Scientist: The target is the YjcQ protein from Bacillales.

Target sequence: MISNVKKYIDQDDRYTALIKKVHKNPYIEAKDLLENISENDLTFYENAINQLTNEFIFVELTSQAGSTVESRVPKKIFIINPEVSDELDKIFS

Starting binder: SEEEKRAVVERFRRALEELRRELGLEGEAARARLRAQAEYVLSVGEDYTAEEMAGVMDSFVDWLRRRLERLAREAAQ

All structures and binding effects here are computed, and would need experiments to confirm them.

What does Arg33Tyr/Ser59Leu do to the starting binder?

Colleague: It is predicted to weaken binding greatly. Originally, Arg33 in binder helix 2 grazes target Glu83, while Ser59 in helix 3 rests on target Leu61 and hydrogen-bonds to the Thr62 backbone. Leucine cannot make that side-chain bond, but the mutant has no reliable pose, so the cause is uncertain. The starting design remains the baseline.

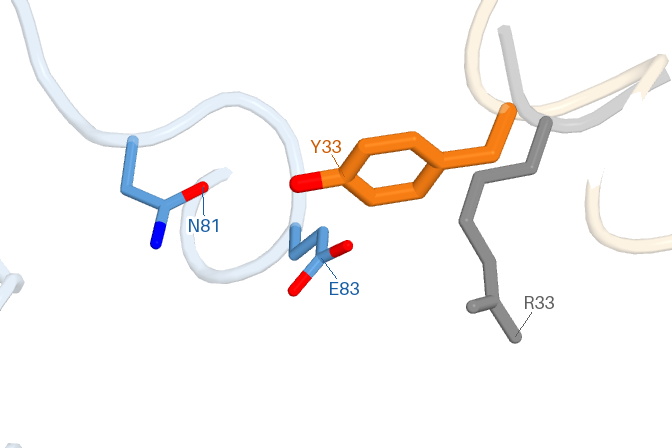
Arg33Tyr overlaid on the earlier pose, with the old side chain gray, the new one orange, and target Asn81 and Glu83 blue. Only one of the repeated predictions is pictured each time, with dashes for its possible hydrogen bonds; the description keeps to bonds found in a majority of the models.

Scientist: What about Val44Gly/Arg67Tyr?

Colleague: This pair is expected to enhance affinity greatly, and becomes the baseline. In helix 3, Tyr67 keeps arginine's contact with target Phe56 and trades a salt bridge to Glu83 for packing and hydrogen bonds with Asn81 and Glu83. Binder Arg33 takes over the salt bridge, though Arg70 loses its bond to the target's Asn54 backbone. In the loop, Gly44 gives up most of valine's contact with target Tyr27. A hydroxyl-bearing ring plausibly suits the mixed aromatic and polar patch, but neither edit is isolated.

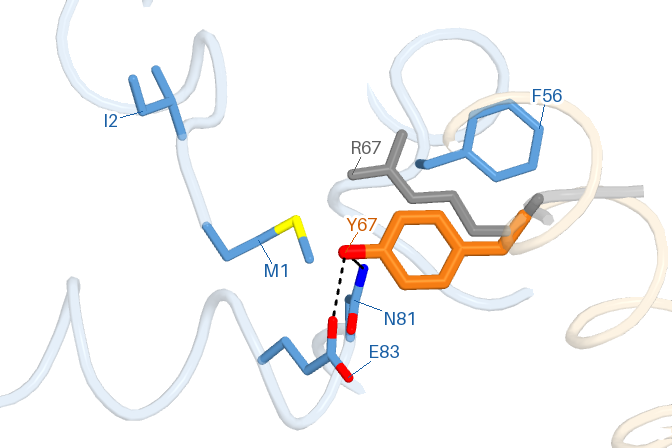
Arg67Tyr beside target Phe56, Asn81 and Glu83.

Scientist: How does Gln37Ile/Leu71His compare?

Colleague: It is predicted to be neutral, so the baseline stays. In helix 2, Ile37 still touches target Pro82 and replaces glutamine's hydrogen bond to Glu83 with packing. In helix 3, His71 keeps leucine's contact with target Met1 and adds a hydrogen bond to its backbone.

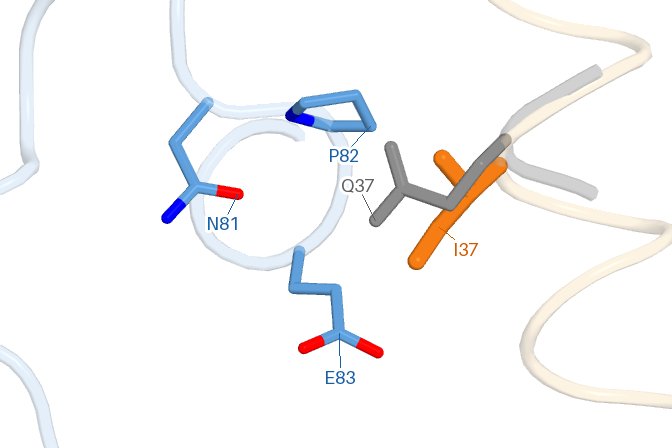
Gln37Ile near target Pro82 and Glu83.

Scientist: And Ser59Lys/Arg70Val?

Colleague: That is predicted to be strongly deleterious. The edits remove the serine hydroxyl that bonds to target Thr62 and shorten a helix 3 side chain lying against target Phe56. The mutant cannot be placed confidently, so its contacts are unknown.

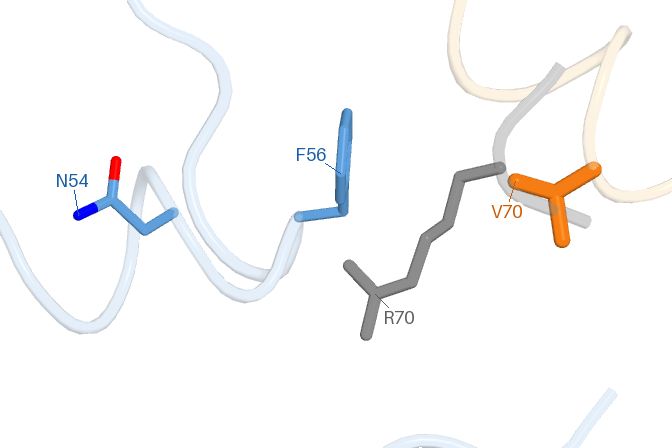
Arg70Val overlaid on the earlier pose, with target Asn54 and Phe56.

Scientist: What happens with Val41Lys/Glu51Arg?

Colleague: Binding is predicted to weaken sharply. Val41 in helix 2 has a backbone hydrogen bond to target Tyr27, whereas lysine finds no lasting partner. Arg51 in helix 3 hydrogen-bonds to target Gln64, which glutamate packed against. The binder also shifts, breaking the links from its Arg33 and Gln37 to target Glu83 and from its Tyr40 to target Ile79, which probably outweighs the new bond.

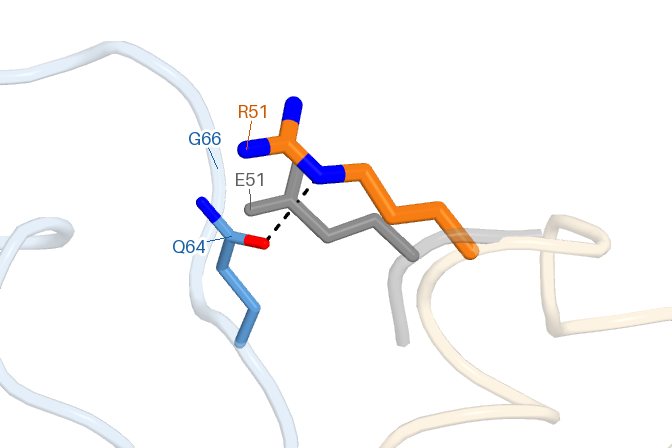
Glu51Arg with target Gln64 and Gly66.

Scientist: What of Gly55Arg/Val56Ile, in helix 3?

Colleague: These edits are predicted to be beneficial, and both carry forward. Glycine hardly reaches target Thr62, while Arg55 lies along target Ser63 and Gln64. Ile56 preserves valine's backbone bond with Thr62 and contact with Ser63, and also reaches target Ile77. Both larger side chains seem to cover unused surface.

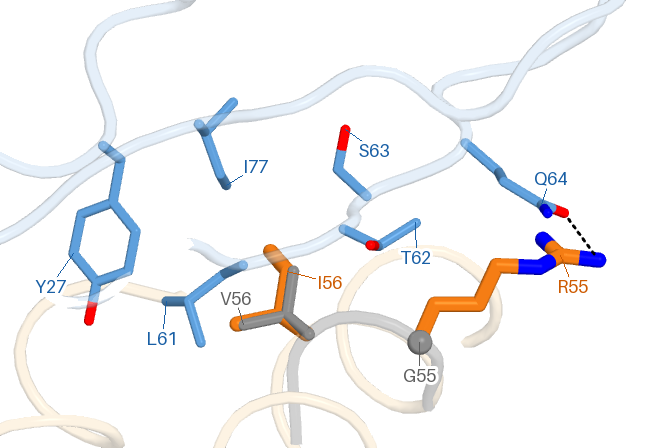
Gly55Arg/Val56Ile against target Thr62, Ser63, Gln64 and Ile77.

Scientist: And Gln37Ile/Met57Leu?

Colleague: This mutant is predicted to strengthen binding and becomes the baseline. Ile37 again swaps a hydrogen bond for packing at target Glu83, while neither residue at binder position 57, in helix 3, steadily touches the target. Binder Phe60 gains target Pro82, binder Tyr40 moves from target Ile79 and Ile80 to Ser85, and binder Tyr67 loses packing against target Asn81. Since Gln37Ile appeared in a neutral pair earlier, Leu57 may help indirectly, although the baseline has also changed.

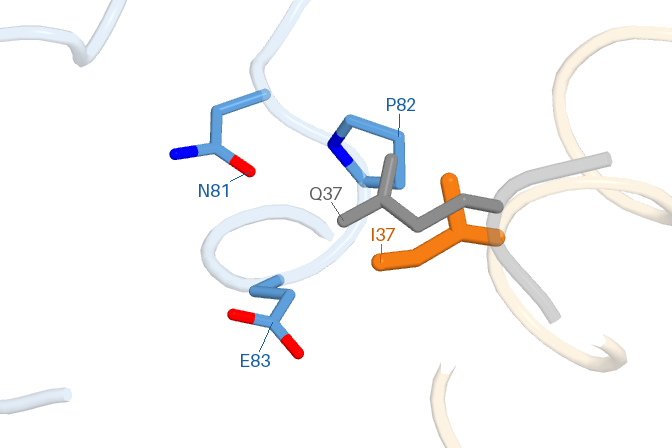
Gln37Ile beside target Asn81, Pro82 and Glu83.

Scientist: How does Arg33Ala/Phe60Met fare?

Colleague: It is expected to reduce affinity substantially. Ala33 still touches target Glu83 but cannot form the salt bridge. In helix 3, Met60 keeps target Val59 and Leu61 but loses the ring's reach to Ile79 and Pro82. Either loss could matter, despite some new contacts elsewhere.

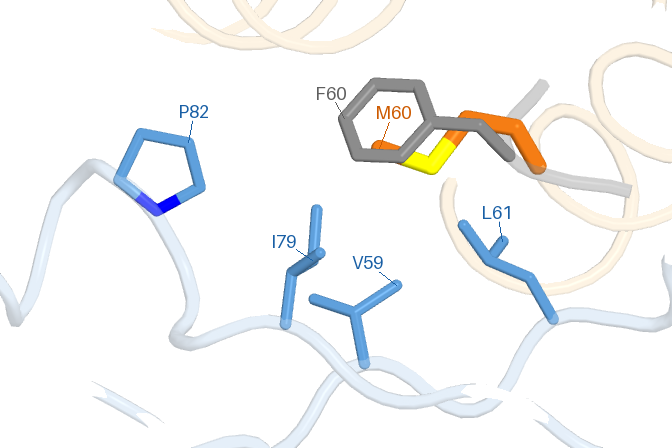
Phe60Met among target Val59, Leu61, Ile79 and Pro82.

Scientist: What about Ile37Phe/Trp63Phe?

Colleague: Predicted affinity is about the same, and neither edit is kept. Phe37 covers target Pro82 and Glu83 as isoleucine does. In helix 3, Phe63 meets target Phe56, Val59 and Asn81 like tryptophan, suggesting a smaller ring suffices.

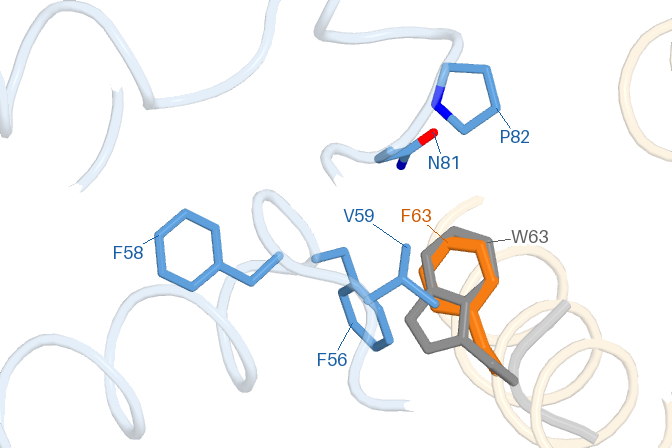
Trp63Phe facing target Phe56, Val59 and Asn81.

Scientist: And Ile56Leu/Tyr67Asn?

Colleague: The prediction is strongly deleterious, with no dependable pose. Asparagine lacks the ring that lies against target Met1, Phe56 and Glu83, and leucine branches differently from the isoleucine beside target Ser63 and Ile77. Poorer packing at either site is only a guess.

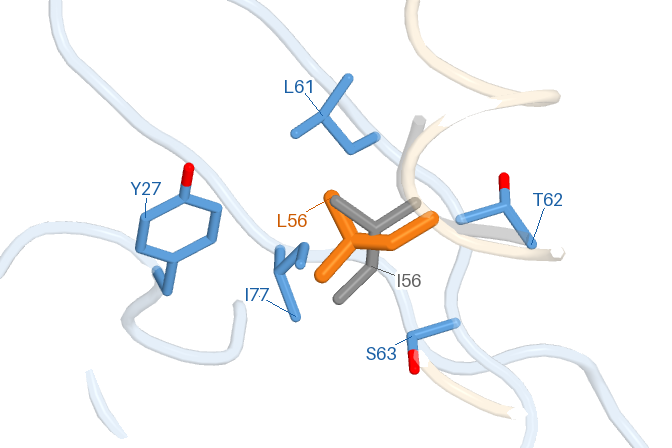
Ile56Leu near target Thr62, Ser63 and Ile77.

Scientist: What does Arg33Tyr/Trp63Phe do?

Colleague: A large drop in affinity is expected. Phe63 retains tryptophan's partners. Tyr33 hydrogen-bonds to target Asn81 and touches Pro82 and Glu83, but the salt bridge disappears, as does binder Ile37's contact with Glu83. Because Trp63Phe was tolerated earlier, losing arginine is the likelier cause.

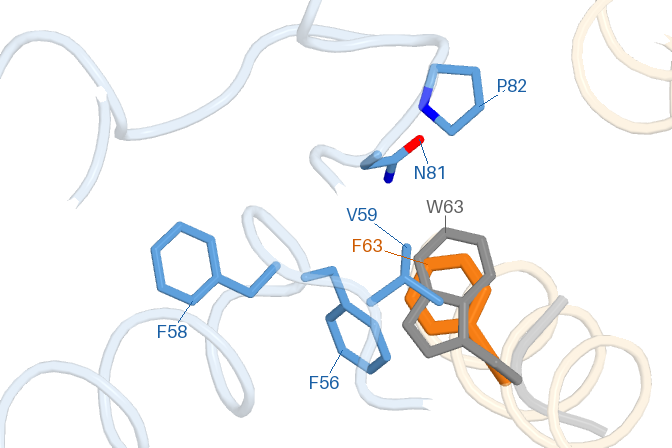
Trp63Phe with target Phe56, Val59 and Asn81.

Scientist: How about Ser59Phe/Phe60Tyr?

Colleague: Together they are predicted to weaken binding severely. Phe59 leans on target Leu61 and Thr62 without serine's hydrogen bond. Tyr60 holds target Val59 and Leu61 but loses Ile79 and Pro82. Extra bulk may keep the helix from settling onto this nonpolar patch.

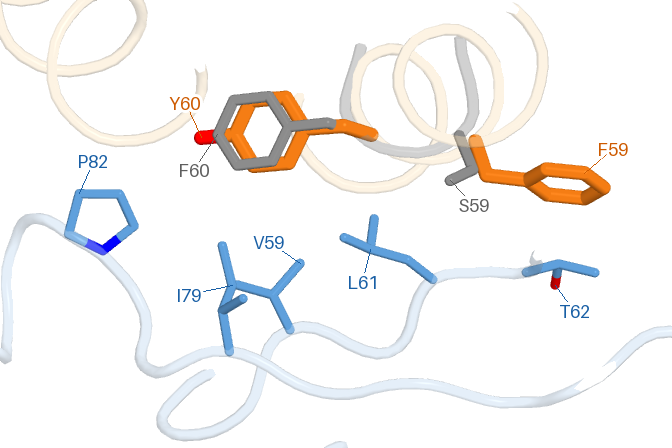
Ser59Phe/Phe60Tyr with target Val59, Leu61, Thr62 and Ile79.

Scientist: And Ser59Gly/Phe60Ile at the same positions?

Colleague: This is predicted to be neutral, leaving the baseline in place. Gly59 and binder Ile56 both lack their former bonds to target Thr62, and Ile60 reaches only target Leu61. Binder Trp63 gains target Pro82 and binder Arg70 regains the target's Asn54 backbone, but the contacts don't fully explain the tolerance.

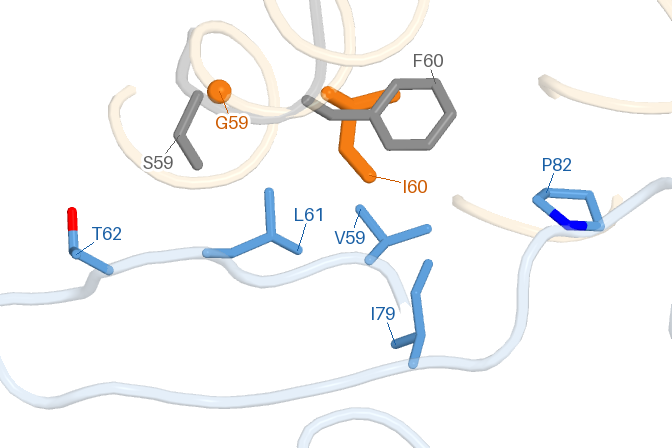
Ser59Gly/Phe60Ile with target Val59, Leu61, Thr62 and Ile79.

Scientist: What comes of Tyr40Met/Arg55Tyr?

Colleague: Little change in affinity is expected. In helix 2, Met40 keeps target Pro82 but loses Ser85, while Tyr55 adds target Ala65 to arginine's contacts with Ser63 and Gln64. The changes may offset each other, and neither is kept.

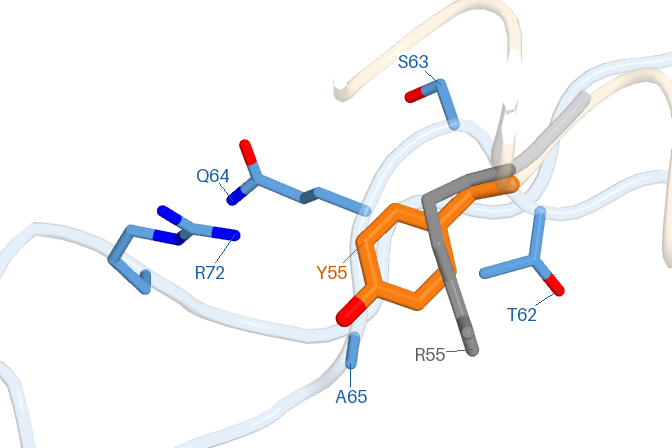
Arg55Tyr along target Ser63, Gln64 and Ala65.

Scientist: And Tyr40Phe/Trp63Phe?

Colleague: The pair is predicted to be neutral and is not adopted. Phe40 retains target Pro82 and Ser85, and Phe63 retains target Phe56, Val59 and Asn81. The tyrosine hydroxyl and tryptophan nitrogen appear dispensable here.

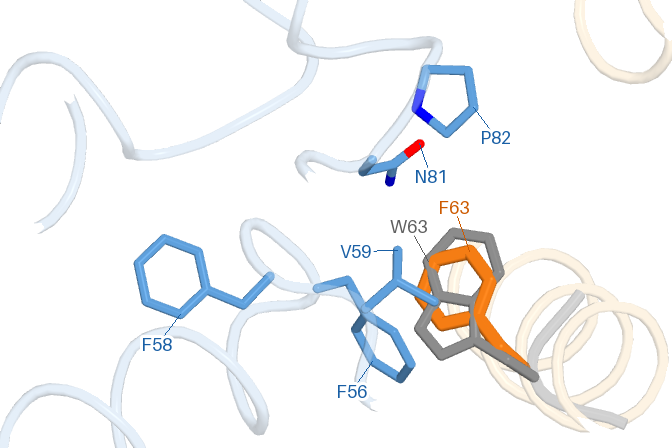
Trp63Phe beside target Phe56, Val59 and Asn81.

Scientist: What about Arg66Glu/Leu71Phe, in helix 3?

Colleague: It is expected to reduce affinity. Glu66 touches target Phe56 as arginine does, but Phe71 loses leucine's hold on target Met1, and binder Tyr67 loses Met1 too. That lost packing may be responsible, although the charge reversal could contribute.

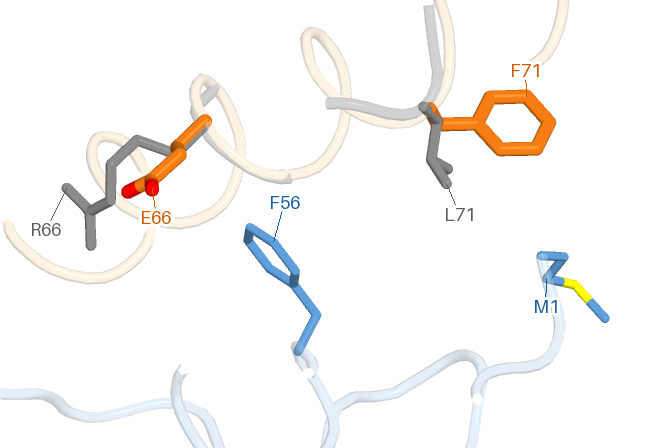
Arg66Glu/Leu71Phe near target Met1 and Phe56.

Scientist: How does Ser59Asp/Phe60Leu compare?

Colleague: Much weaker binding is predicted. Asp59 keeps serine's contacts and adds a hydrogen bond to target Thr62, but Leu60 retains only target Leu61. Binder Ile56 loses its backbone bond with Thr62, and binder Arg55 leaves target Ser63. Similar losses were tolerated in Ser59Gly/Phe60Ile, so placing a charge against nonpolar Leu61 may be the added cost.

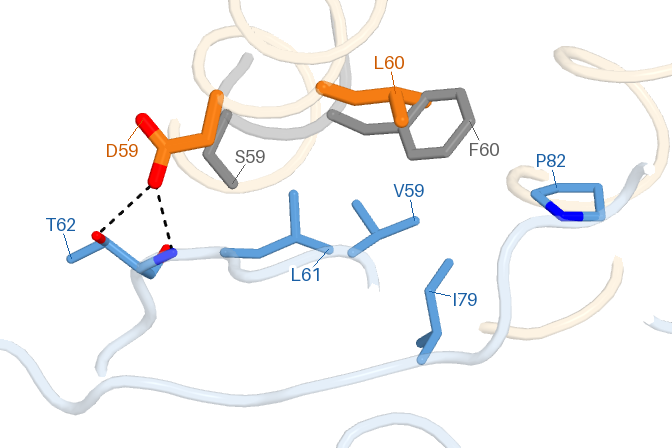
Ser59Asp/Phe60Leu with target Val59, Leu61, Thr62 and Ile79.

Scientist: And Tyr40Val/Trp63Tyr?

Colleague: That mutant is predicted to be highly deleterious. Val40 keeps target Pro82 but loses Ser85, as the tolerated methionine did. Tyr63 still contacts target Phe56 and Val59, and hydrogen-bonds to Asn81 and the Phe56 backbone. These contacts don't explain the outcome; valine's low helix propensity or the cost of burying a hydroxyl might.

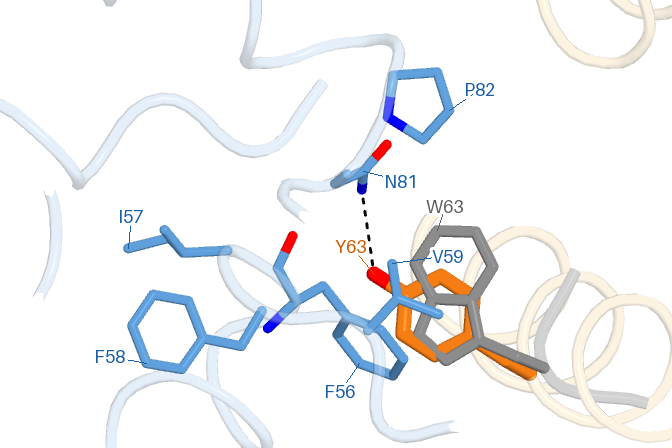
Trp63Tyr facing target Phe56, Val59 and Asn81.

Scientist: What does Arg55Glu/Trp63Phe do?

Colleague: It is expected to leave affinity about level, so the baseline stands. Phe63 keeps tryptophan's contacts. Where arginine packed, Glu55 hydrogen-bonds to target Ser63 and the backbone of Gln64 and Ala65. Binder Glu52 gains a salt bridge to target Lys75, perhaps offset by binder Ile56 losing target Thr62 and Ser63.

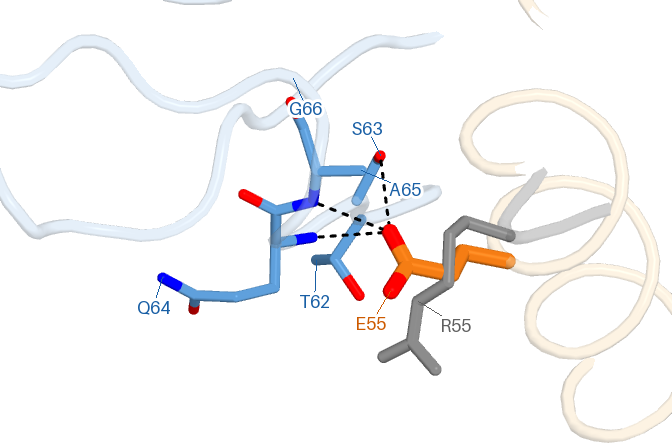
Arg55Glu along target Ser63, Gln64 and Ala65.

Scientist: Which design is best overall?

Colleague: The one carrying Gln37Ile/Val44Gly/Gly55Arg/Val56Ile/Met57Leu/Arg67Tyr. It is predicted to bind far more strongly than the start, with a confidently modelled interface.

Final binder: SEEEKRAVVERFRRALEELRRELGLEGEAARARLRAIAEYVLSGGEDYTAEEMARILDSFVDWLRRYLERLAREAAQ

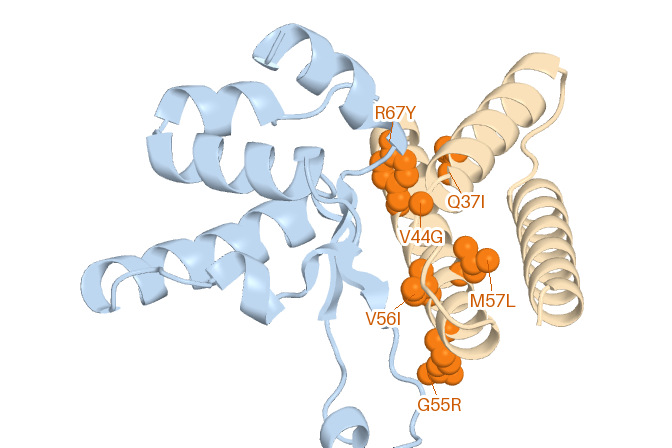
The final complex, with the target pale blue, the binder pale orange, and side chains that differ from the start as orange spheres.

Scientist: What does this target want from a binder?

Colleague: The predictions favor nonpolar packing bordered by polar bonds. On binder helix 3, Phe60 covers target Val59, Leu61, Ile79 and Pro82, tryptophan or phenylalanine at 63 meets target Phe56, Tyr67 spans Phe56 and Glu83, and Leu71 touches target Met1. Binder Ile56 and a small Ser59 bond to the target's Thr62 backbone. On helix 2, they favor Arg33 pairing with target Glu83, Val41 beside target Tyr27, and sizeable, mostly nonpolar residues at 37 and 40 over target Pro82. Binder position 55 accepts arginine, tyrosine or glutamate.

They disfavor bulk or charge at binder position 59, and replacing Arg33 or Tyr67. Extra hydrogen bonds alone do not reliably improve predicted binding. Because every edit came in a pair, each single-position preference remains an inference.